Q: The target is an LCCL domain-containing protein from Agaricales: MAAPSDFTTLNLSGNWVMNKSLSDSTEEILTLQGMGWLKRKAISIGTITVNLKHYKDDGGVEHIDIEQFITGGIPASNEMRTLDWTPRESDDKTFGQVIGKTRRAKAEELDVEFLKNGWTPDTLEQGLVHSYVESNTPKSGTSWIASQTWGFETINGERRYARHLKFTGPKGEDIEARLVYDYLGPLDV

The starting minibinder is: NKELDKKKDKAFKKFKKIALKFLRKMIKKGKTKLSEEQFDKQFEKLAKELKKNGVSIDIFDNDEELVKAIVKEFYLKLIEEKKKQ

Backbone model:
Amino acid sequence: MAAPSDFTTLNLSGNWVMNKSLSDSTEEILTLQGMGWLKRKAISIGTITVNLKHYKDDGGVEHIDIEQFITGGIPASNEMRTLDWTPRESDDKTFGQVIGKTRRAKAEELDVEFLKNGWTPDTLEQGLVHSYVESNTPKSGTSWIASQTWGFETINGERRYARHLKFTGPKGEDIEARLVYDYLGPLDV
Amino acid sequence: NKELDKKKDKAFKKFKKIALKFLRKMIKKGKTKLSEEQFDKQFEKLAKELKKNGVSIDIFDNDEELVKAIVKEFYLKLIEEKKKQ
């Protein structure tokens, strides 16, 4: 279930499943984002899968299209990320009204140690995917920031797709979490 | 609201115990390849059993769709466990 050796931050396309034993709990983060008890429980006990489609458009701009599924295959989110660091509003099925931006970033462009440490040499050379998402507070009534880096790291001697999350809550809560994913196979085309 | 969460956790433990017992009986009867409609009918029977034992869906924010998805996850995991035996 480790990532194949030819997967890098330049090619994330595939079907992935969260490895809960290697991942930190997100319970407090989800609570602070306003998620209800039952959905948090479903996420805690259920299988979380992610389909990623990573490509460049005709202008050479990177895109990552994301379909996330929770317990029983229920669609949780459908995100179209353009890696141009442009803020875009959306209405996320799970998190409500959000403003997100995405880029490819070298570790030295990042201020938060948790977001830039622990990565494989190839990840550091090619750059991390940096996802910055915040609540659209005037529309959502919630207040938070979720900043993530996506890359590869070696965990217990195996190459793993990982996301490092720095979460800032409504009262200044500061939570760091590592989320680890296993490769399931190519996208169904 | 830790006190409300404790009540929900207690109710969920009871829900899980009843659901797993029901699903194990279902699997023993060979009901391991159900269509969506067939699973929905089994879920309706489980919902009646839950109500009989004092477990109301309203303690789960009346989200029947998500409750059913959780039961389906239990079901699929039990089938997978049986395949490994």
């Amino acid at each position: 279930m480790a990532a194949p050796s030819d997967f890098t931050t330049l090619n994330l396309s595939g079907n992935w499943v969260m490895n809960k034993s290697l991942s930190d709990s997100t319970e407090e983060i989800l609570t602070l984002q306003g998620m209800g008890w039952l959905k948090r429980k479903a996420i805690s006990i259920g299988t979380i899968t992610v389909n990623l489609k990573h490509y460049k458009d005709d202008g050479g701009v990177e895109h990552i299209d994301i379909e996330q599924f929770i317990t029983g295959g229920i669609p949780a989110s459908n995100e179209m990320r353009t890696l141009d660091w442009t803020p875009r509003e959306s209405d996320d099925k799970t998190f409500g009204q959000v403003i997100g931006k995405t880029r490819r970033a070298k570790a030295e462009e990042l201020d938060v140690e948790f977001l830039k440490n622990g990565w494989t040499p190839d990840t550091l050379e090619q750059g991390l995917v940096h996802s910055y998402v915040e609540s659209n507070t005037p529309k959502s009534g919630t207040s938070w920031i979720a900043s993530q880096t996506w890359g590869f790291e070696t965990i217990n001697g195996e190459r793993r797709y990982a996301r490092h999350l720095k979460f800032t809550g409504p009262k200044g809560e500061d939570i760091e979490a590592r989320l680890v994913y296993d490769y399931l196979g190519p996208l169904d085309v | 609201n830790k006190e409300l969460d404790k009540k929900k956790d207690k109710a969920f433990k009871k829900f899980k115990k009843i659901a797993l017992k029901f699903l194990r009986k279902m699997i023993k009867k060979g009901k391991t390849k159900l269509s969506e409609e067939q699973f929905d009918k089994q879920f309706e029977k489980l919902a009646k059993e839950l109500k009989k034992n004092g477990v109301s869906i309203d303690i789960f924010d009346n989200d029947e769709e998500l409750v059913k998805a959780i039961v389906k996850e239990f079901y699929l995991k039990l089938i997978e466990e049986k395949k490994k035996q």

A: Structures and binding changes alike are computed predictions, not measurements.

Q: Binder F74, in helix 3, rests against target I45. Is the F74→Y design predicted to bind more tightly or more loosely than the start?

A: Far more loosely, and it has no reliable pose. The added hydroxyl may be poorly tolerated in a hydrophobic spot.

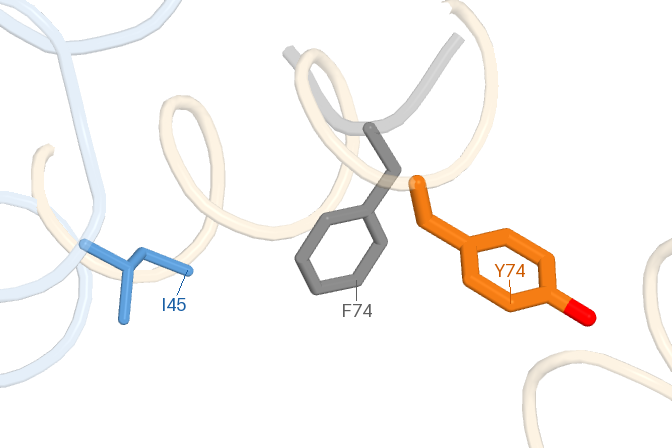
F74→Y overlaid on the earlier pose beside target I45, with the old side chain gray, the new one orange and the target blue. Throughout, dashed lines are the polar contacts of just the one model drawn; only those that persist from model to model count as bonds in the text.

Q: Binder L66, also in helix 3, touches target L38, K39 and A42. What does L66→A do to predicted affinity?

A: Leaves it about the same, so leucine stays. Alanine loses target A42, but binder F12 and V67 pick up target L38, which may compensate.

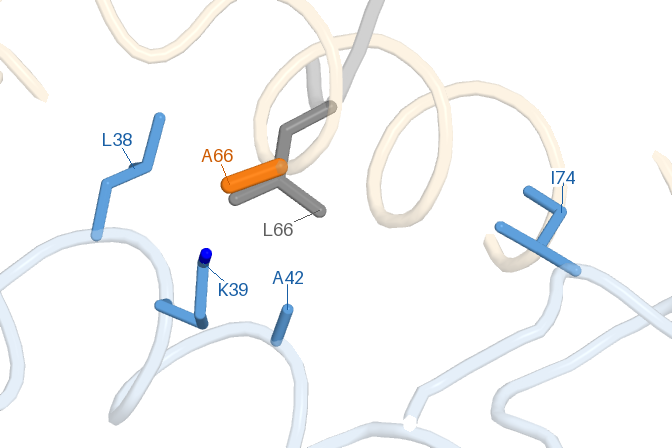
L66→A with target L38, K39, A42 and I74.

Q: Binder D5, in helix 1, touches target W37 and forms a salt bridge with R40. Is D5→N a weaker or stronger partner?

A: Apparently neither, in the model, so aspartate stays. Asparagine keeps the W37 contact but loses the salt bridge, suggesting that this charge pair adds little.

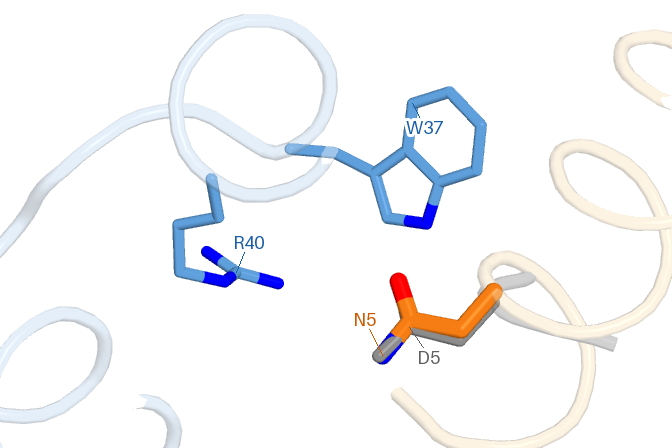
D5→N with target W37 and R40.

Q: Binder D63, in a loop, only grazes target L38. Any binding penalty from D63→L?

A: Yes, a large predicted penalty. Leucine settles against target L38, but binder I70 loses that residue and binder A69 loses target I74, while other contacts form. The loop may need a polar side chain here to position helix 3.

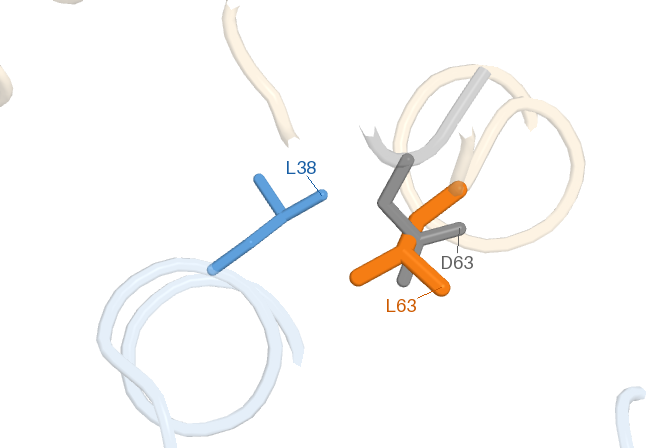
D63→L with target L38.

Q: Back at binder L66, against target L38, K39 and A42, does L66→Y bind more tightly or more loosely?

A: Far more tightly, by prediction, and it becomes the running best. Tyrosine keeps those neighbors and also reaches target I70, on a strand. Nearby, binder E65 gains target I74 and binder V67 gains target L38, though binder K77 loses its hydrogen bond to the backbone of target I45. The larger ring plausibly spans helix and strand, which neither leucine nor alanine does.

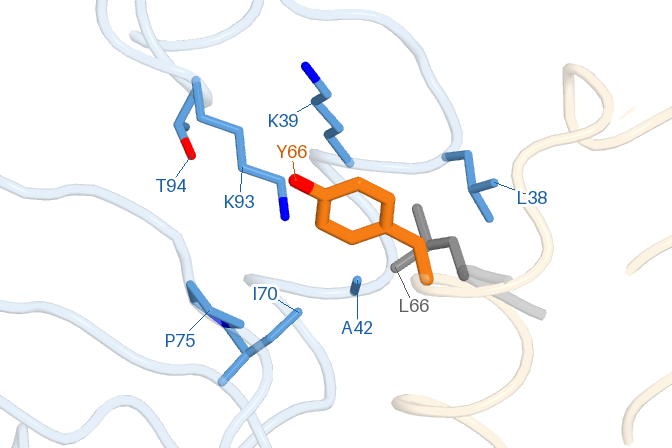
L66→Y with target residues including L38, K39, A42 and I70.

Q: With Y66 carried forward, binder E73 in helix 3 touches target I45, G46 and T71, and hydrogen-bonds to T71 and to T47's side chain and backbone. What does E73→H do to affinity?

A: Reduces it sharply in the model. Histidine keeps the packing and bonds to the backbone of target I45, but the threonine hydrogen bonds vanish. Its ring probably cannot replace a carboxylate that accepts several at once.

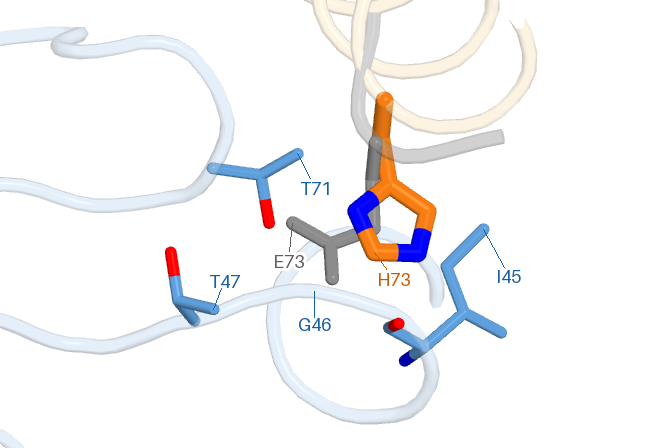
E73→H with target I45, G46, T47 and T71.

Q: Binder K77, further along helix 3, now just brushes target I45. Is K77→Y a weaker or stronger partner?

A: Much weaker, the prediction suggests. The binder adopts a different pose, with tyrosine against target W37. That aromatic contact seems a poor trade for the earlier arrangement.

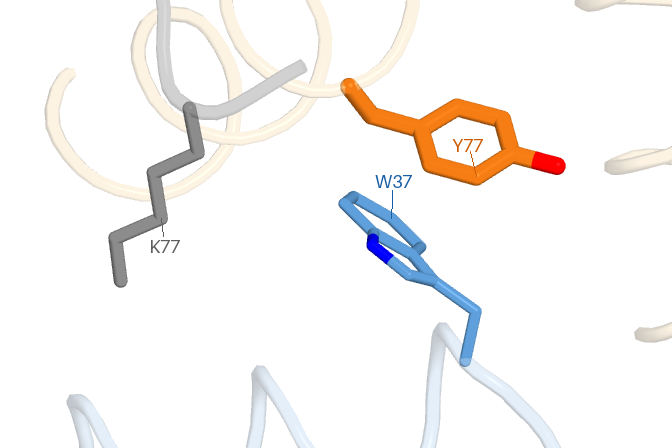
K77→Y with target W37, the old binder overlaid on the new pose.

Q: Any penalty from D63→K, where the binder's loop skims target L38?

A: None predicted, and no bonus either, so aspartate stays. Lysine also only skims L38, while binder Y66 trades its contact with target I70 for a hydrogen bond to target K39. Polarity seems to matter more here than the sign of the charge.

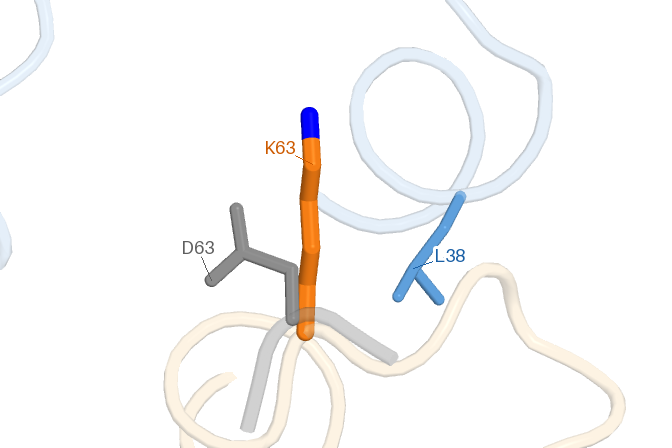
D63→K with target L38.

Q: Binder F12, in helix 1, sits against target W37, K41 and I45. Does F12→Y bind more tightly or more loosely than the running best?

A: More loosely, as modelled. Tyrosine holds W37 and K41 but loses I45. Its hydroxyl may nudge the ring away from that nonpolar side chain.

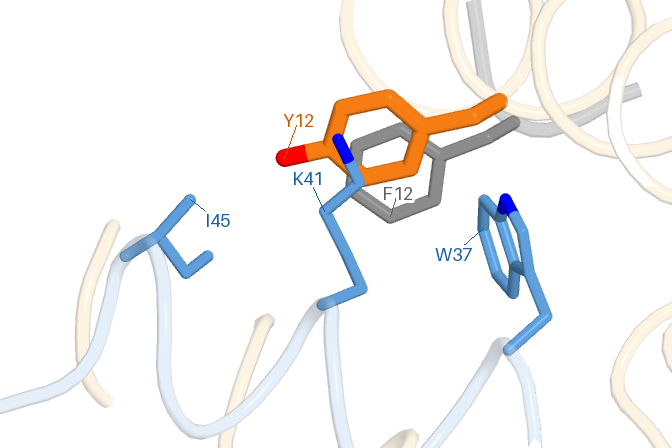
F12→Y with target W37, K41 and I45.

Q: What does D63→F, at the binder position grazing target L38, do to affinity?

A: Reduces the predicted affinity. The ring hardly reaches L38 either, so the contacts don't explain the loss. As with leucine, a hydrophobic side chain may suit this loop position less than a charged one.

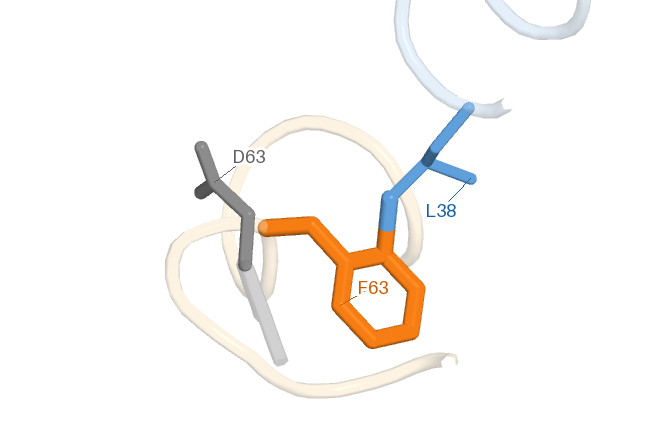
D63→F with target L38.

Q: Binder E73 hydrogen-bonds to target T47 and T71. Is E73→L a weaker or stronger partner?

A: Far weaker, the computation indicates. Leucine retains only packing against T71. Its side chain cannot form hydrogen bonds, which likely leaves the target's polar groups without a partner.

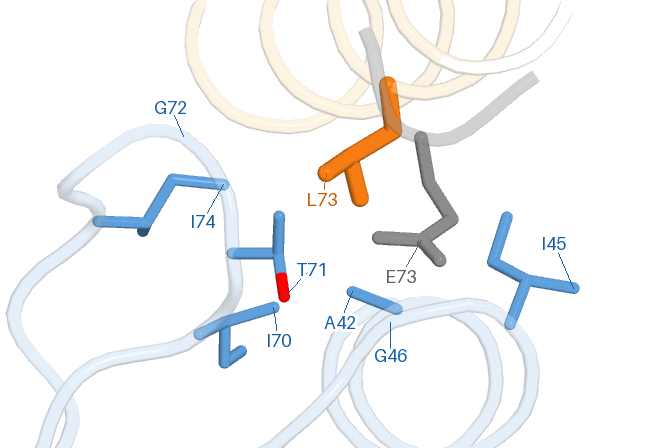
E73→L with target residues including I45, G46, T71 and G72.

Q: Binder F60, in a loop, lies against target W37 and L38. Any penalty from F60→V?

A: Yes, a heavy one is predicted. Valine makes no lasting target contact. Binder D5 and K8 lose target W37, which meets binder L50 and N53 instead, and the salt bridge to target R40 disappears. The large ring probably helps hold W37 against helix 1.

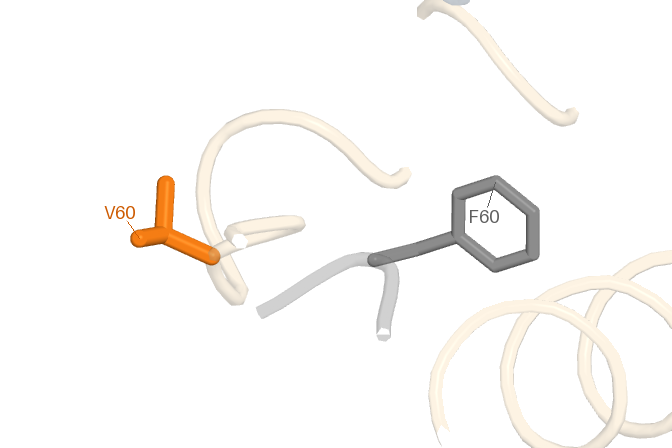
F60→V, the old binder overlaid on the new pose, with no target residue near enough to draw.

Q: What does E73→D do to affinity, at the binder position bonded to target T47 and T71?

A: Cuts the computed affinity steeply. Aspartate still bonds to both threonines, but misses the T47 backbone and loses target I45 and G46. Charge alone seems insufficient: glutamate's extra methylene probably supplies the reach.

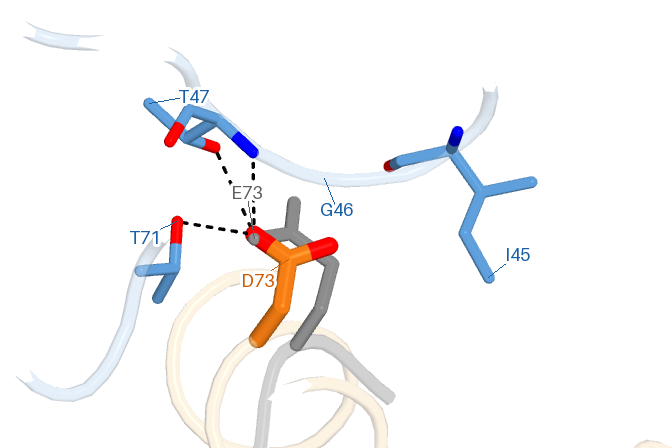
E73→D with target I45, G46, T47 and T71.

Q: Binder D61, in the loop beside F60, lightly brushes target W37 and L38. Is D61→G a weaker or stronger partner?

A: Stronger, it appears from the model, and it becomes the running best. Glycine merely grazes L38, so new contacts don't explain the gain. It may let the loop bend more comfortably, or help by removing a charge near hydrophobic residues.

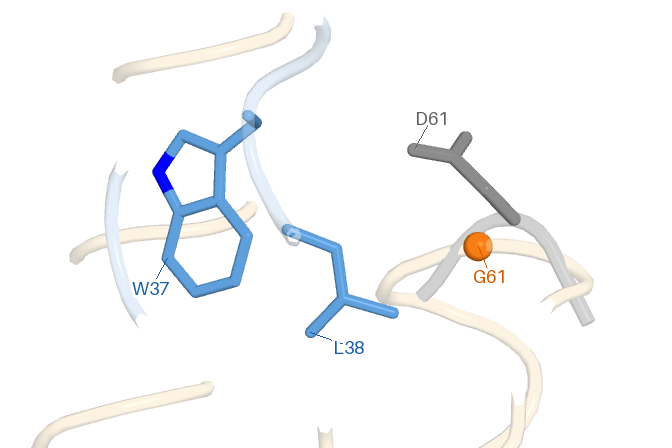
D61→G with target W37 and L38.

Q: Binder K14, in helix 1, has no persistent contact with the target. Any penalty from adding K14→N?

A: Yes, a large predicted one, and the design has no dependable pose. Contacts offer no explanation. Asparagine favors helices less than lysine does, so the mutation might unsettle the helix carrying binder F12.

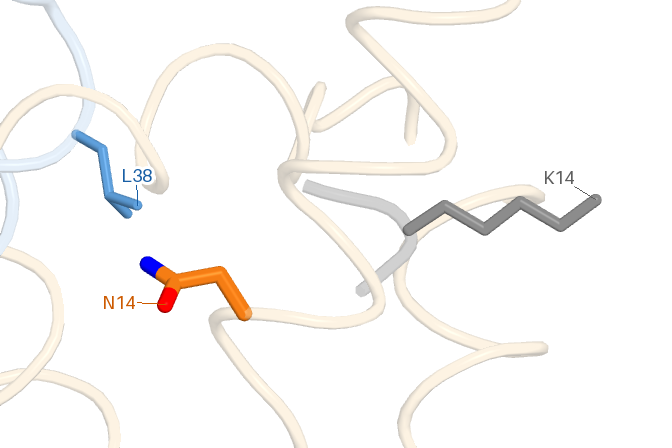
K14→N overlaid on the earlier pose, with target L38.

Q: Which design is best overall?

A: D61→G/L66→Y, with a confidently modelled interface and far better predicted binding than the start: NKELDKKKDKAFKKFKKIALKFLRKMIKKGKTKLSEEQFDKQFEKLAKELKKNGVSIDIFGNDEEYVKAIVKEFYLKLIEEKKKQ

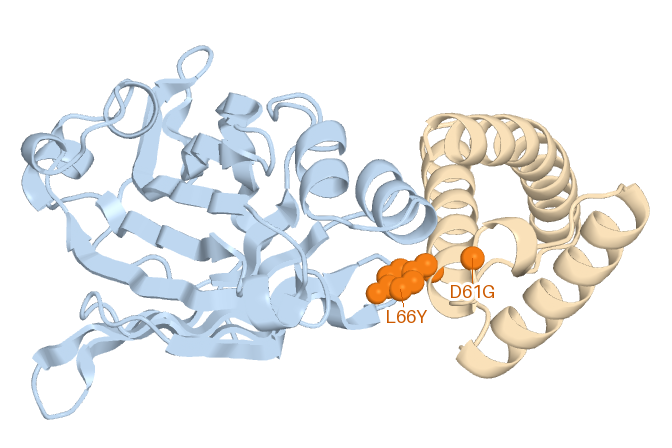
The whole final complex, target pale blue and binder pale orange, with the D61→G/L66→Y changes as orange spheres.

Q: What does this target want from a binder?

A: The predictions favor hydrophobic cover along the target helix from W37 to I45. That means phenylalanine at binder positions 12, 60 and 74, with binder V67 and I70 packing alongside, and tyrosine at 66 reaching across to target I70. At binder 73 they favor glutamate, whose length and carboxylate suit target T47 and T71. In the binder's loop, they favor glycine at 61 and a charged residue at 63, while the salt bridge from binder D5 looks dispensable.

They disfavor adding a hydroxyl at binder 12 or 74, shrinking 60 to valine, making 63 hydrophobic, and putting histidine, leucine or even aspartate at 73. They also count against tyrosine at 77, and against asparagine at 14, even though that position has no steady contact with the target.